Designing a minibinder against a Beauveria methyltransferase domain protein

The target is a methyltransferase type 12 domain-containing protein from Beauveria.

Target sequence: MGARHLDIGVGSGNYPSKALAAGVDCKEITIVDLNTNSLAATEKRIIDSSNAVRITTVVADAAEHLPLPGSARFDSISMFYLLHCVPGPQERKVKAFDVVRDLLAPGGVLVGSTILGREQPMNWIAAKLMSIYNNSGTFDNWNDRRHVFEEALRKNFEEVSVRLVGRVMLFTARKPRSLESDAGTRVQPEI

Starting minibinder: GKKTRREQRDAGIARFERRRAAGEEGPLAKLVLEDPHALDDAIDDDDAEASEELADALVRELIRRYPDALARALGFSDPARLQVN

Predicted complex (target, then binder):
Amino acid sequence: MGARHLDIGVGSGNYPSKALAAGVDCKEITIVDLNTNSLAATEKRIIDSSNAVRITTVVADAAEHLPLPGSARFDSISMFYLLHCVPGPQERKVKAFDVVRDLLAPGGVLVGSTILGREQPMNWIAAKLMSIYNNSGTFDNWNDRRHVFEEALRKNFEEVSVRLVGRVMLFTARKPRSLESDAGTRVQPEI
Amino acid sequence: GKKTRREQRDAGIARFERRRAAGEEGPLAKLVLEDPHALDDAIDDDDAEASEELADALVRELIRRYPDALARALGFSDPARLQVN
Repeated sequence: MGARHLDIGVGSGNYPSKALAAGVDCKEITIVDLNTNSLAATEKRIIDSSNAVRITTVVADAAEHLPLPGSARFDSISMFYLLHCVPGPQERKVKAFDVVRDLLAPGGVLVGSTILGREQPMNWIAAKLMSIYNNSGTFDNWNDRRHVFEEALRKNFEEVSVRLVGRVMLFTARKPRSLESDAGTRVQPEI
Repeated sequence: GKKTRREQRDAGIARFERRRAAGEEGPLAKLVLEDPHALDDAIDDDDAEASEELADALVRELIRRYPDALARALGFSDPARLQVN
């Protein structure tokens, strides 16, 4: 976690609160989620963990435009356990990587994780859990494939590391690619 | 198999609880997401229909018992979103 951090899909606020409790030198945290209760709970946990960090709260869909200044840049961006909950085809989910590419400082790092779909081996408990949460709409990840996420990361970043732990894909990305793919050929928002 | 479905479910819960008591970080996530052979020893594979019913009962019981731990493992802030009816 760097001096200016962006946490997308804050969940229970576990990541930023644990990092601050570990004594990281973070000055500014921006937190993004669609769920205002999640944002409020996360803000409280951050305040309880550190009284020196500035917090900015944003209600937004990470697969779409983030309402941040065009000049906003972050030294670190986290995206833990988000993409498996994003509704829609995987092609929509990977647009989050385009969004964070533009927000990452040149020396910054993106870190994240997601739960992959049916192509990854799963025990029978995992299969039942996946079925329950996909049927309820809590997940939408049956068709989330590792190589699609990895290719989208490599399209947007020069340095990408991917590791599988069971059906969890862990990733880091550095050196956001600039301009050529944005300026001349990118055309459409999709929703 | 010699075990009833209830005994098989309780054995699965006990195996999960032993791993949790051993201090493993995120034990529900490890049981469900990371260990492809979790509970193989506790379940009779000869009855696929019974295995499906056992899976359903075990998973729903884990959700009922450990909603906060499961929510953290899956990135949700509100454990109520993980409850099933």

Every structure and binding effect described here is predicted by computation, not measured.

The first mutant changes the binder at A38->I, in a loop, and L70->F, in helix 4. Predicted affinity is lower than for the starting design. Both changes enlarge a nonpolar side chain, but neither design settles into a reliable position on the target, so no contacts can explain the loss.

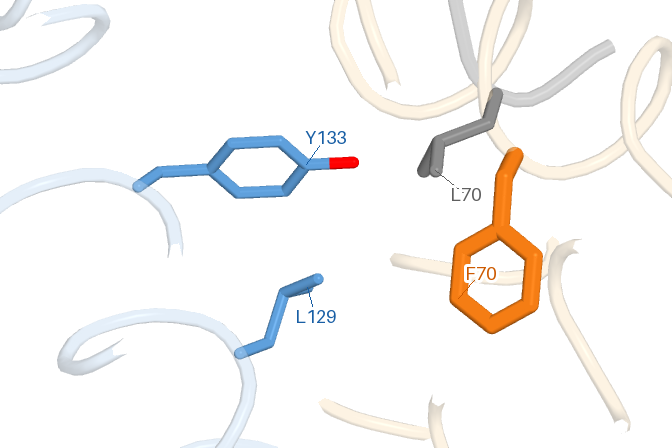
The binder change L70->F near target L129 and Y133, with the old side chain gray, the new one orange and target residues blue. In every panel, a dashed line is a polar contact in that particular model; only those that persist from model to model count as bonds in the text.

The next mutant combines L33->E in helix 2, I43->D in a loop and A55->D in helix 3, and is a poorer predicted binder. Three nonpolar side chains become acidic, which would be costly wherever they need to be buried. With the binding mode still uncertain, that is only a possibility.

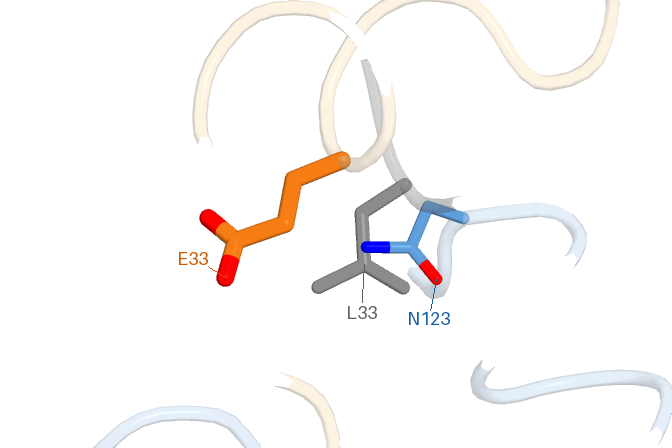
L33->E near target N123, with the old binder superimposed on the new pose.

Pairing L31->M in helix 2 with the loop change D35->T gives a predicted loss. Methionine is more flexible than leucine, and threonine removes a charge, but again there is no dependable interface in which to judge them.

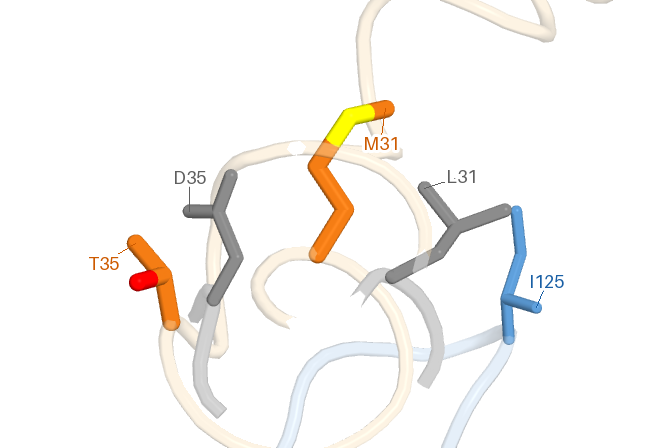
L31->M and D35->T, shown with target I125.

D35->L in the loop, together with A55->Y and D56->S in helix 3, is predicted to be damaging. The mutant sheds two negative charges and adds hydrophobic bulk without finding a well-defined placement. The starting design remains the current lead.

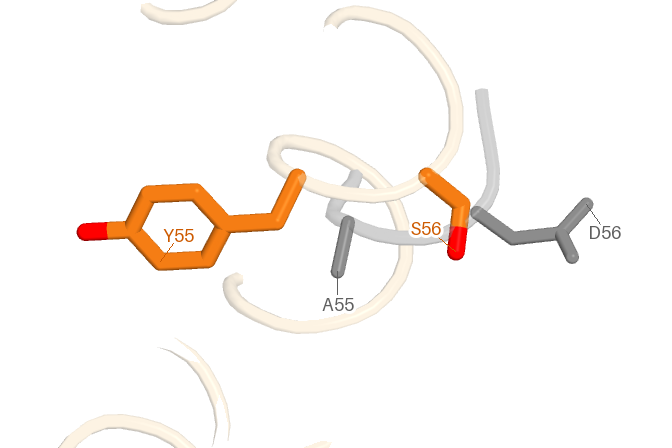
A55->Y and D56->S, with the old binder superimposed on the new pose and no target residue near enough to draw.

Combining E52->D in helix 3 with the loop change R81->L produces a large predicted gain. A credible complex now appears. Binder D52 forms a salt bridge with target K128, while binder L81 only grazes target N35 and T138. The shorter acid may hold its charge in a better place for the lysine, or removing the arginine may help the loop approach the target. The two effects cannot be separated, and both changes are carried into the current lead.

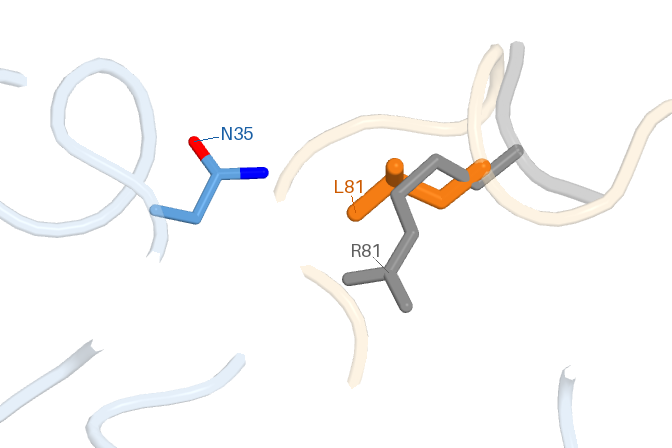
R81->L beside target N35.

The next mutant adds R9->F in helix 1, A42->E in a loop and A69->D in helix 4. Predicted affinity is much higher. Binder R9 had no stable contact, whereas F9 lies against target W124 and I125, an aromatic and aliphatic pair well suited to a phenyl ring. Positions 42 and 69 make no lasting contact before or after.

The rest of the interface adjusts. Binder R5 now rests on target W124, Q8 hydrogen-bonds to that tryptophan, and E25 forms a salt bridge with target K18. Meanwhile, binder A55 leaves target K128 and binder L58 leaves target I125. A reasonable inference is that F9 anchors helix 1, although the two new acids could contribute indirectly. This mutant, with all three changes, becomes the current lead.

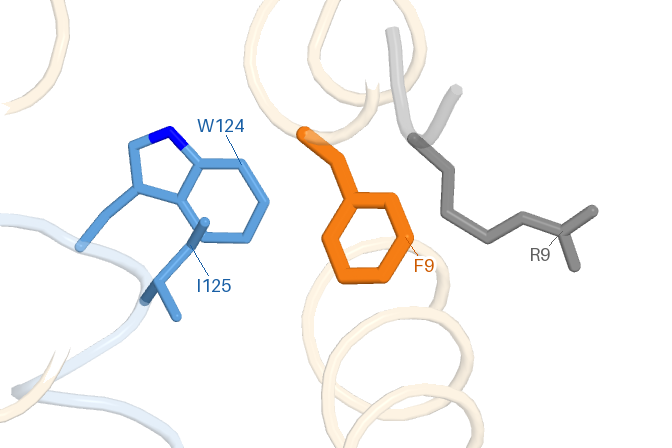
R9->F with target W124 and I125, the old binder superimposed on the new pose.

The loop changes D41->E and I43->V, with E49->A in helix 3, are predicted to be tolerated, with no clear gain or loss. Binder positions 41 and 49 do not engage the target in either design. Shortening I43 removes a glancing contact with target W124, which appears to be worth little. The current lead is retained.

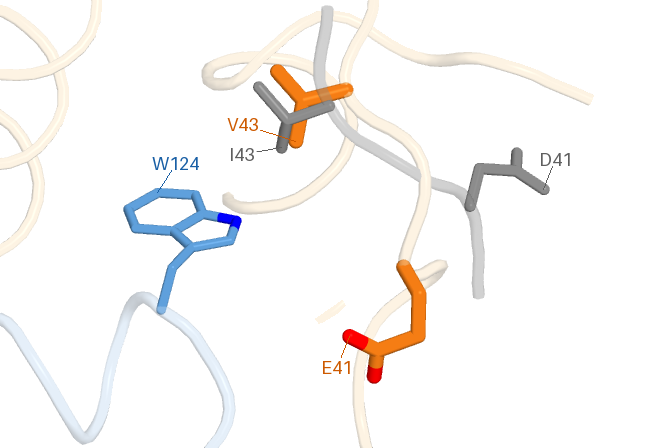
I43->V and D41->E, shown with target W124.

With Q8->R in helix 1, L33->I in helix 2 and V84->W in the terminal loop, the mutant is a far poorer predicted binder. Its position on the target becomes uncertain. In the current lead, Q8 hydrogen-bonds to target W124, and V84 sits against target I132 and Y133. Binder L33 nestles against target I115 and V168 while its backbone hydrogen-bonds to that of target R167. Isoleucine branches closer to the backbone than leucine and may fit badly there, but the added charge at 8 or bulk at 84 could equally be responsible.

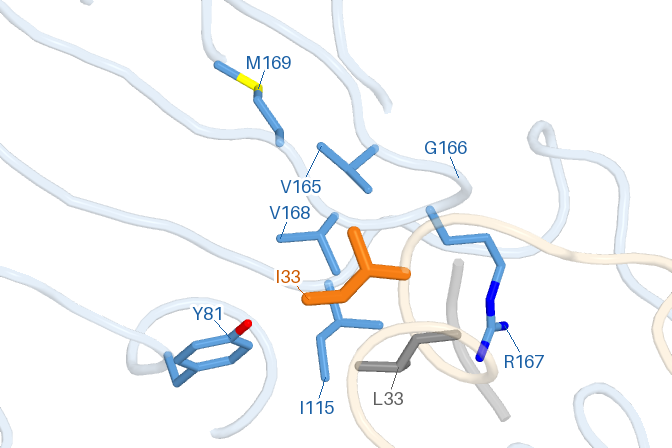
L33->I among target Y81, I115, R167, V168 and their neighbors, with the mutant superimposed on the earlier pose.

The loop change I43->L plus L54->E in helix 3 leaves predicted affinity about the same. The faint contact between binder position 43 and target W124 disappears, and position 54 stays clear of the interface, which probably explains why it can accept a charge. Neither change is kept.

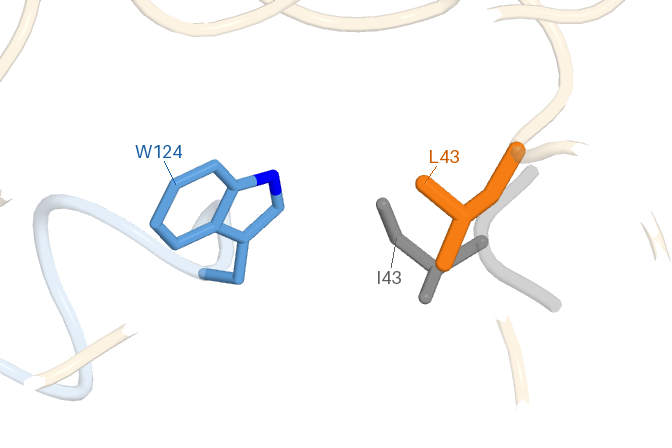
I43->L near target W124.

A large predicted loss follows from L33->V in helix 2 with A55->F and D56->A in helix 3. The complex is no longer reliably defined. Valine may be too short to fill the space leucine occupies against target I115 and V168. In the current lead, binder A55 touches target W124, possibly leaving little room for a ring, and D56 lies against target K128, where a negative charge should be welcome. Any of the three changes could upset the fit.

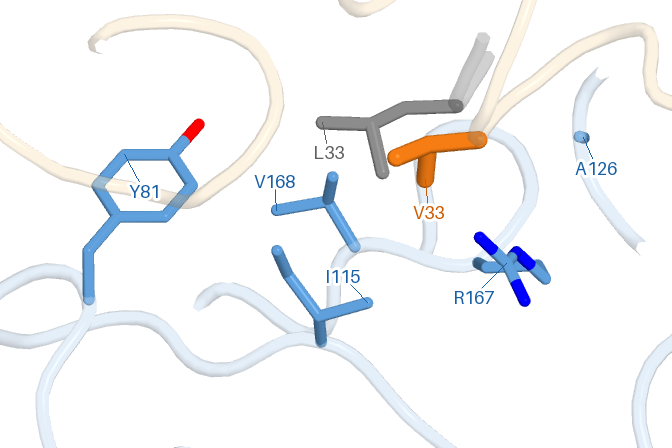
L33->V with target Y81, I115, A126, R167 and V168, the mutant superimposed on the earlier pose.

For D35->N in the loop and L74->I in helix 4, predicted affinity is much lower. Here the binder stays in place, and position 35 keeps its backbone hydrogen bond to target N123. Binder L74 lay against target Y133 and F139; isoleucine retains F139 but trades Y133 for I115. Nearby, binder F76 loses target F139, while binder V32 picks up target A126. The altered branching may disturb packing around these aromatic rings, though the lost charge at 35 could also matter.

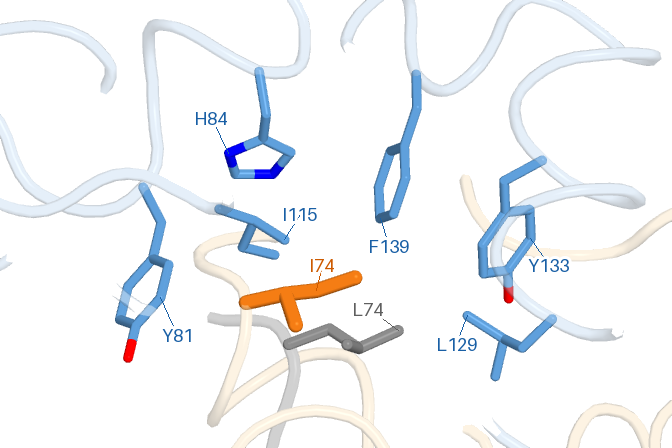
L74->I among target Y81, H84, I115, L129, Y133 and F139.

Two loop changes, G26->D and I43->L, are predicted to be neutral. Binder position 26 has no persistent contact either way, and this time L43 brushes target W124 just as isoleucine does. Position 43 seems indifferent among the aliphatic side chains tried on this lead, which stays unchanged.

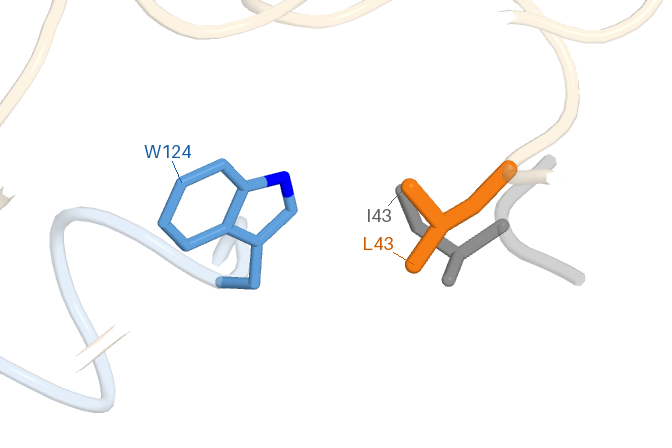
I43->L alongside target W124.

The mutant with F9->M in helix 1, D35->Q in the loop and D52->Y in helix 3 shows a large predicted loss. Methionine still reaches target W124 but no longer I125. Tyrosine lies along target K128 and hydrogen-bonds to it, but cannot supply a salt bridge. Position 35 again keeps its backbone bond to target N123.

Elsewhere, binder R5 and Q8 let go of target W124, and binder E25 loses target K18. New contacts from binder V32 to target A126 and from binder H37 to target P121 apparently do not compensate. The contacts that arrived with F9 thus leave with it, which supports an anchoring role without isolating it.

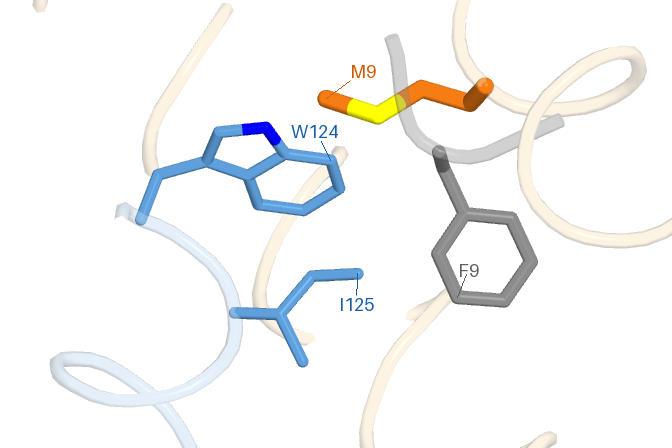
F9->M with target W124 and I125.

L33->Y in helix 2 and R72->W in helix 4 are together predicted to be very damaging. No trustworthy placement survives. Tyrosine may be too large and polar for the site by target I115 and V168. Binder R72 sits near the like charge of target K18, so replacing it might seem helpful, but any benefit is hidden in this combination.

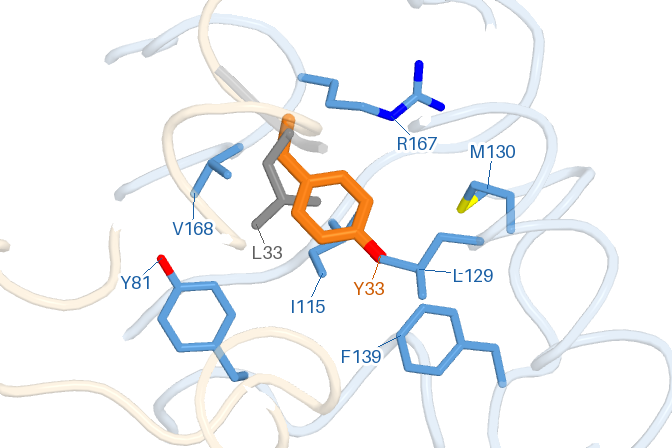
L33->Y among target Y81, I115, L129, M130, F139, R167 and V168.

Predicted affinity is far lower with I63->E in helix 3 and the loop changes F76->R and L81->I. The binding mode again becomes uncertain. In the current lead, I63 covers target L129, I132 and Y133, and F76 fits against target C85, T138 and F139. Putting charges on these largely nonpolar surfaces would mean stripping them of water for little return. That seems a likelier cause than the change at L81, which only skims target N35, S38 and T138.

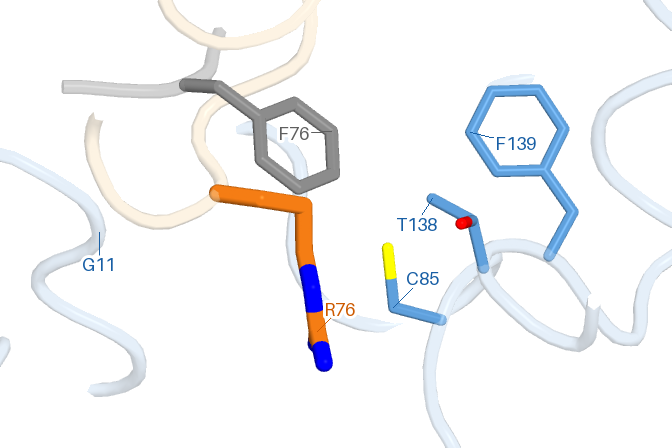
F76->R with target G11, C85, T138 and F139.

The next mutant carries L39->H and L81->N in loops and D52->Q in helix 3, and is a much poorer predicted binder. It lacks a dependable pose. Binder L39 had rested on target N123, W124 and I125, a patch that the more polar histidine may suit less well. Glutamine removes the charge that paired with target K128, and asparagine makes the lightly engaged position 81 polar. Their individual costs are unknown.

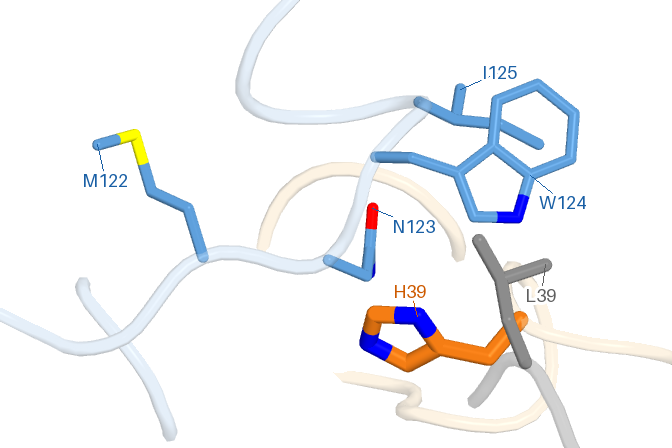
L39->H beside target M122, N123, W124 and I125.

Changing L31->V and V32->R in helix 2, along with V84->L in the terminal loop, brings a large predicted loss. The interface can no longer be assigned with confidence. In the current lead, L31 touches target I125 and V32 touches target L129, and they make backbone hydrogen bonds to target N123 and R167, respectively. So close an approach probably leaves little room for a long, charged arginine. The shorter side chain at 31, or the longer one at 84 against target I132 and Y133, may add to the cost.

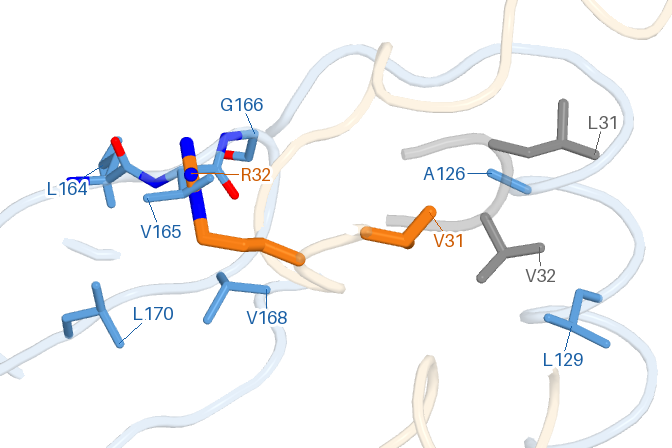
V32->R and L31->V near target A126, L129, V165 and V168, with the mutant superimposed on the earlier pose.

V32->H in helix 2, with the loop changes S77->A and L82->R, is predicted to be strongly damaging. This mutant also has no secure placement. Histidine, like arginine, is larger and more polar than the valine that lay on target L129. Binder S77 had a backbone-to-backbone hydrogen bond with target G11, which alanine could in principle keep. Binder L82 both packed against target Y133 and made a backbone hydrogen bond to it. Lost nonpolar packing at 32 and 82 is a plausible explanation.

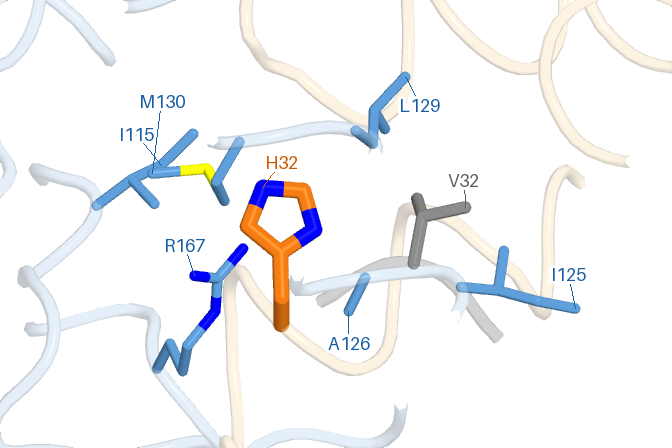
V32->H among target I115, I125, A126, L129, M130 and R167, with the mutant superimposed on the earlier pose.

The best design overall is the current lead, which carries R9->F, A42->E, E52->D, A69->D and R81->L. It is a far better predicted binder than the starting design and has a confidently modelled interface.

Final minibinder: GKKTRREQFDAGIARFERRRAAGEEGPLAKLVLEDPHALDDEIDDDDAEASDELADALVRELIRRYPDDLARALGFSDPALLQVN

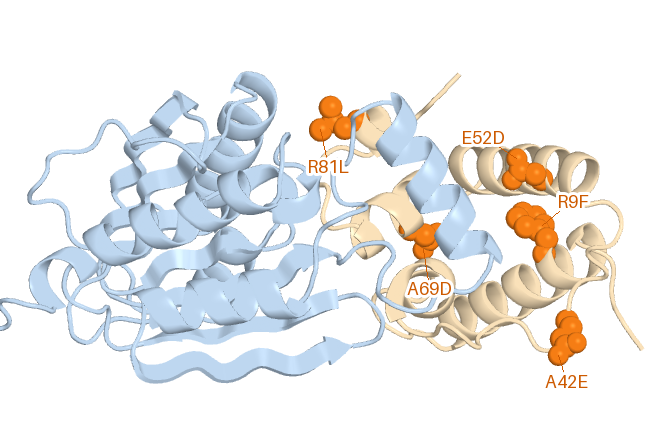
The whole final complex, with the target pale blue, the binder pale orange and side chains that differ from the start as orange spheres.

The predictions favor a binder that covers the target's hydrophobic helical face from W124 to Y133 with closely fitting nonpolar side chains. At the W124 and I125 end, they favor an aromatic ring at binder position 9, supported by L31, L39 and a small A55. Along target L129, I132 and Y133, the binder uses aliphatic residues: V32, V59, I63, L70, L82 and V84. Leucine is preferred at 33, against target I115 and V168, and at 74, which joins F76 on target F139.

Polar contacts complete the modelled fit. These include acids at binder positions 52 and 25 for target K128 and K18, a hydrogen bond from Q8 to target W124, and backbone hydrogen bonds with target G11, S12, N123, Y133 and R167. Binder positions 26, 41, 43, 49 and 54 appear to allow some variation.

The predictions argue against charged or bulky polar residues at binder positions 32, 63, 76 and 82, against removing the acid at 52, and against even modest reshaping of L33 or L74. Since every mutant combines changes, these preferences are inferences from the overall pattern.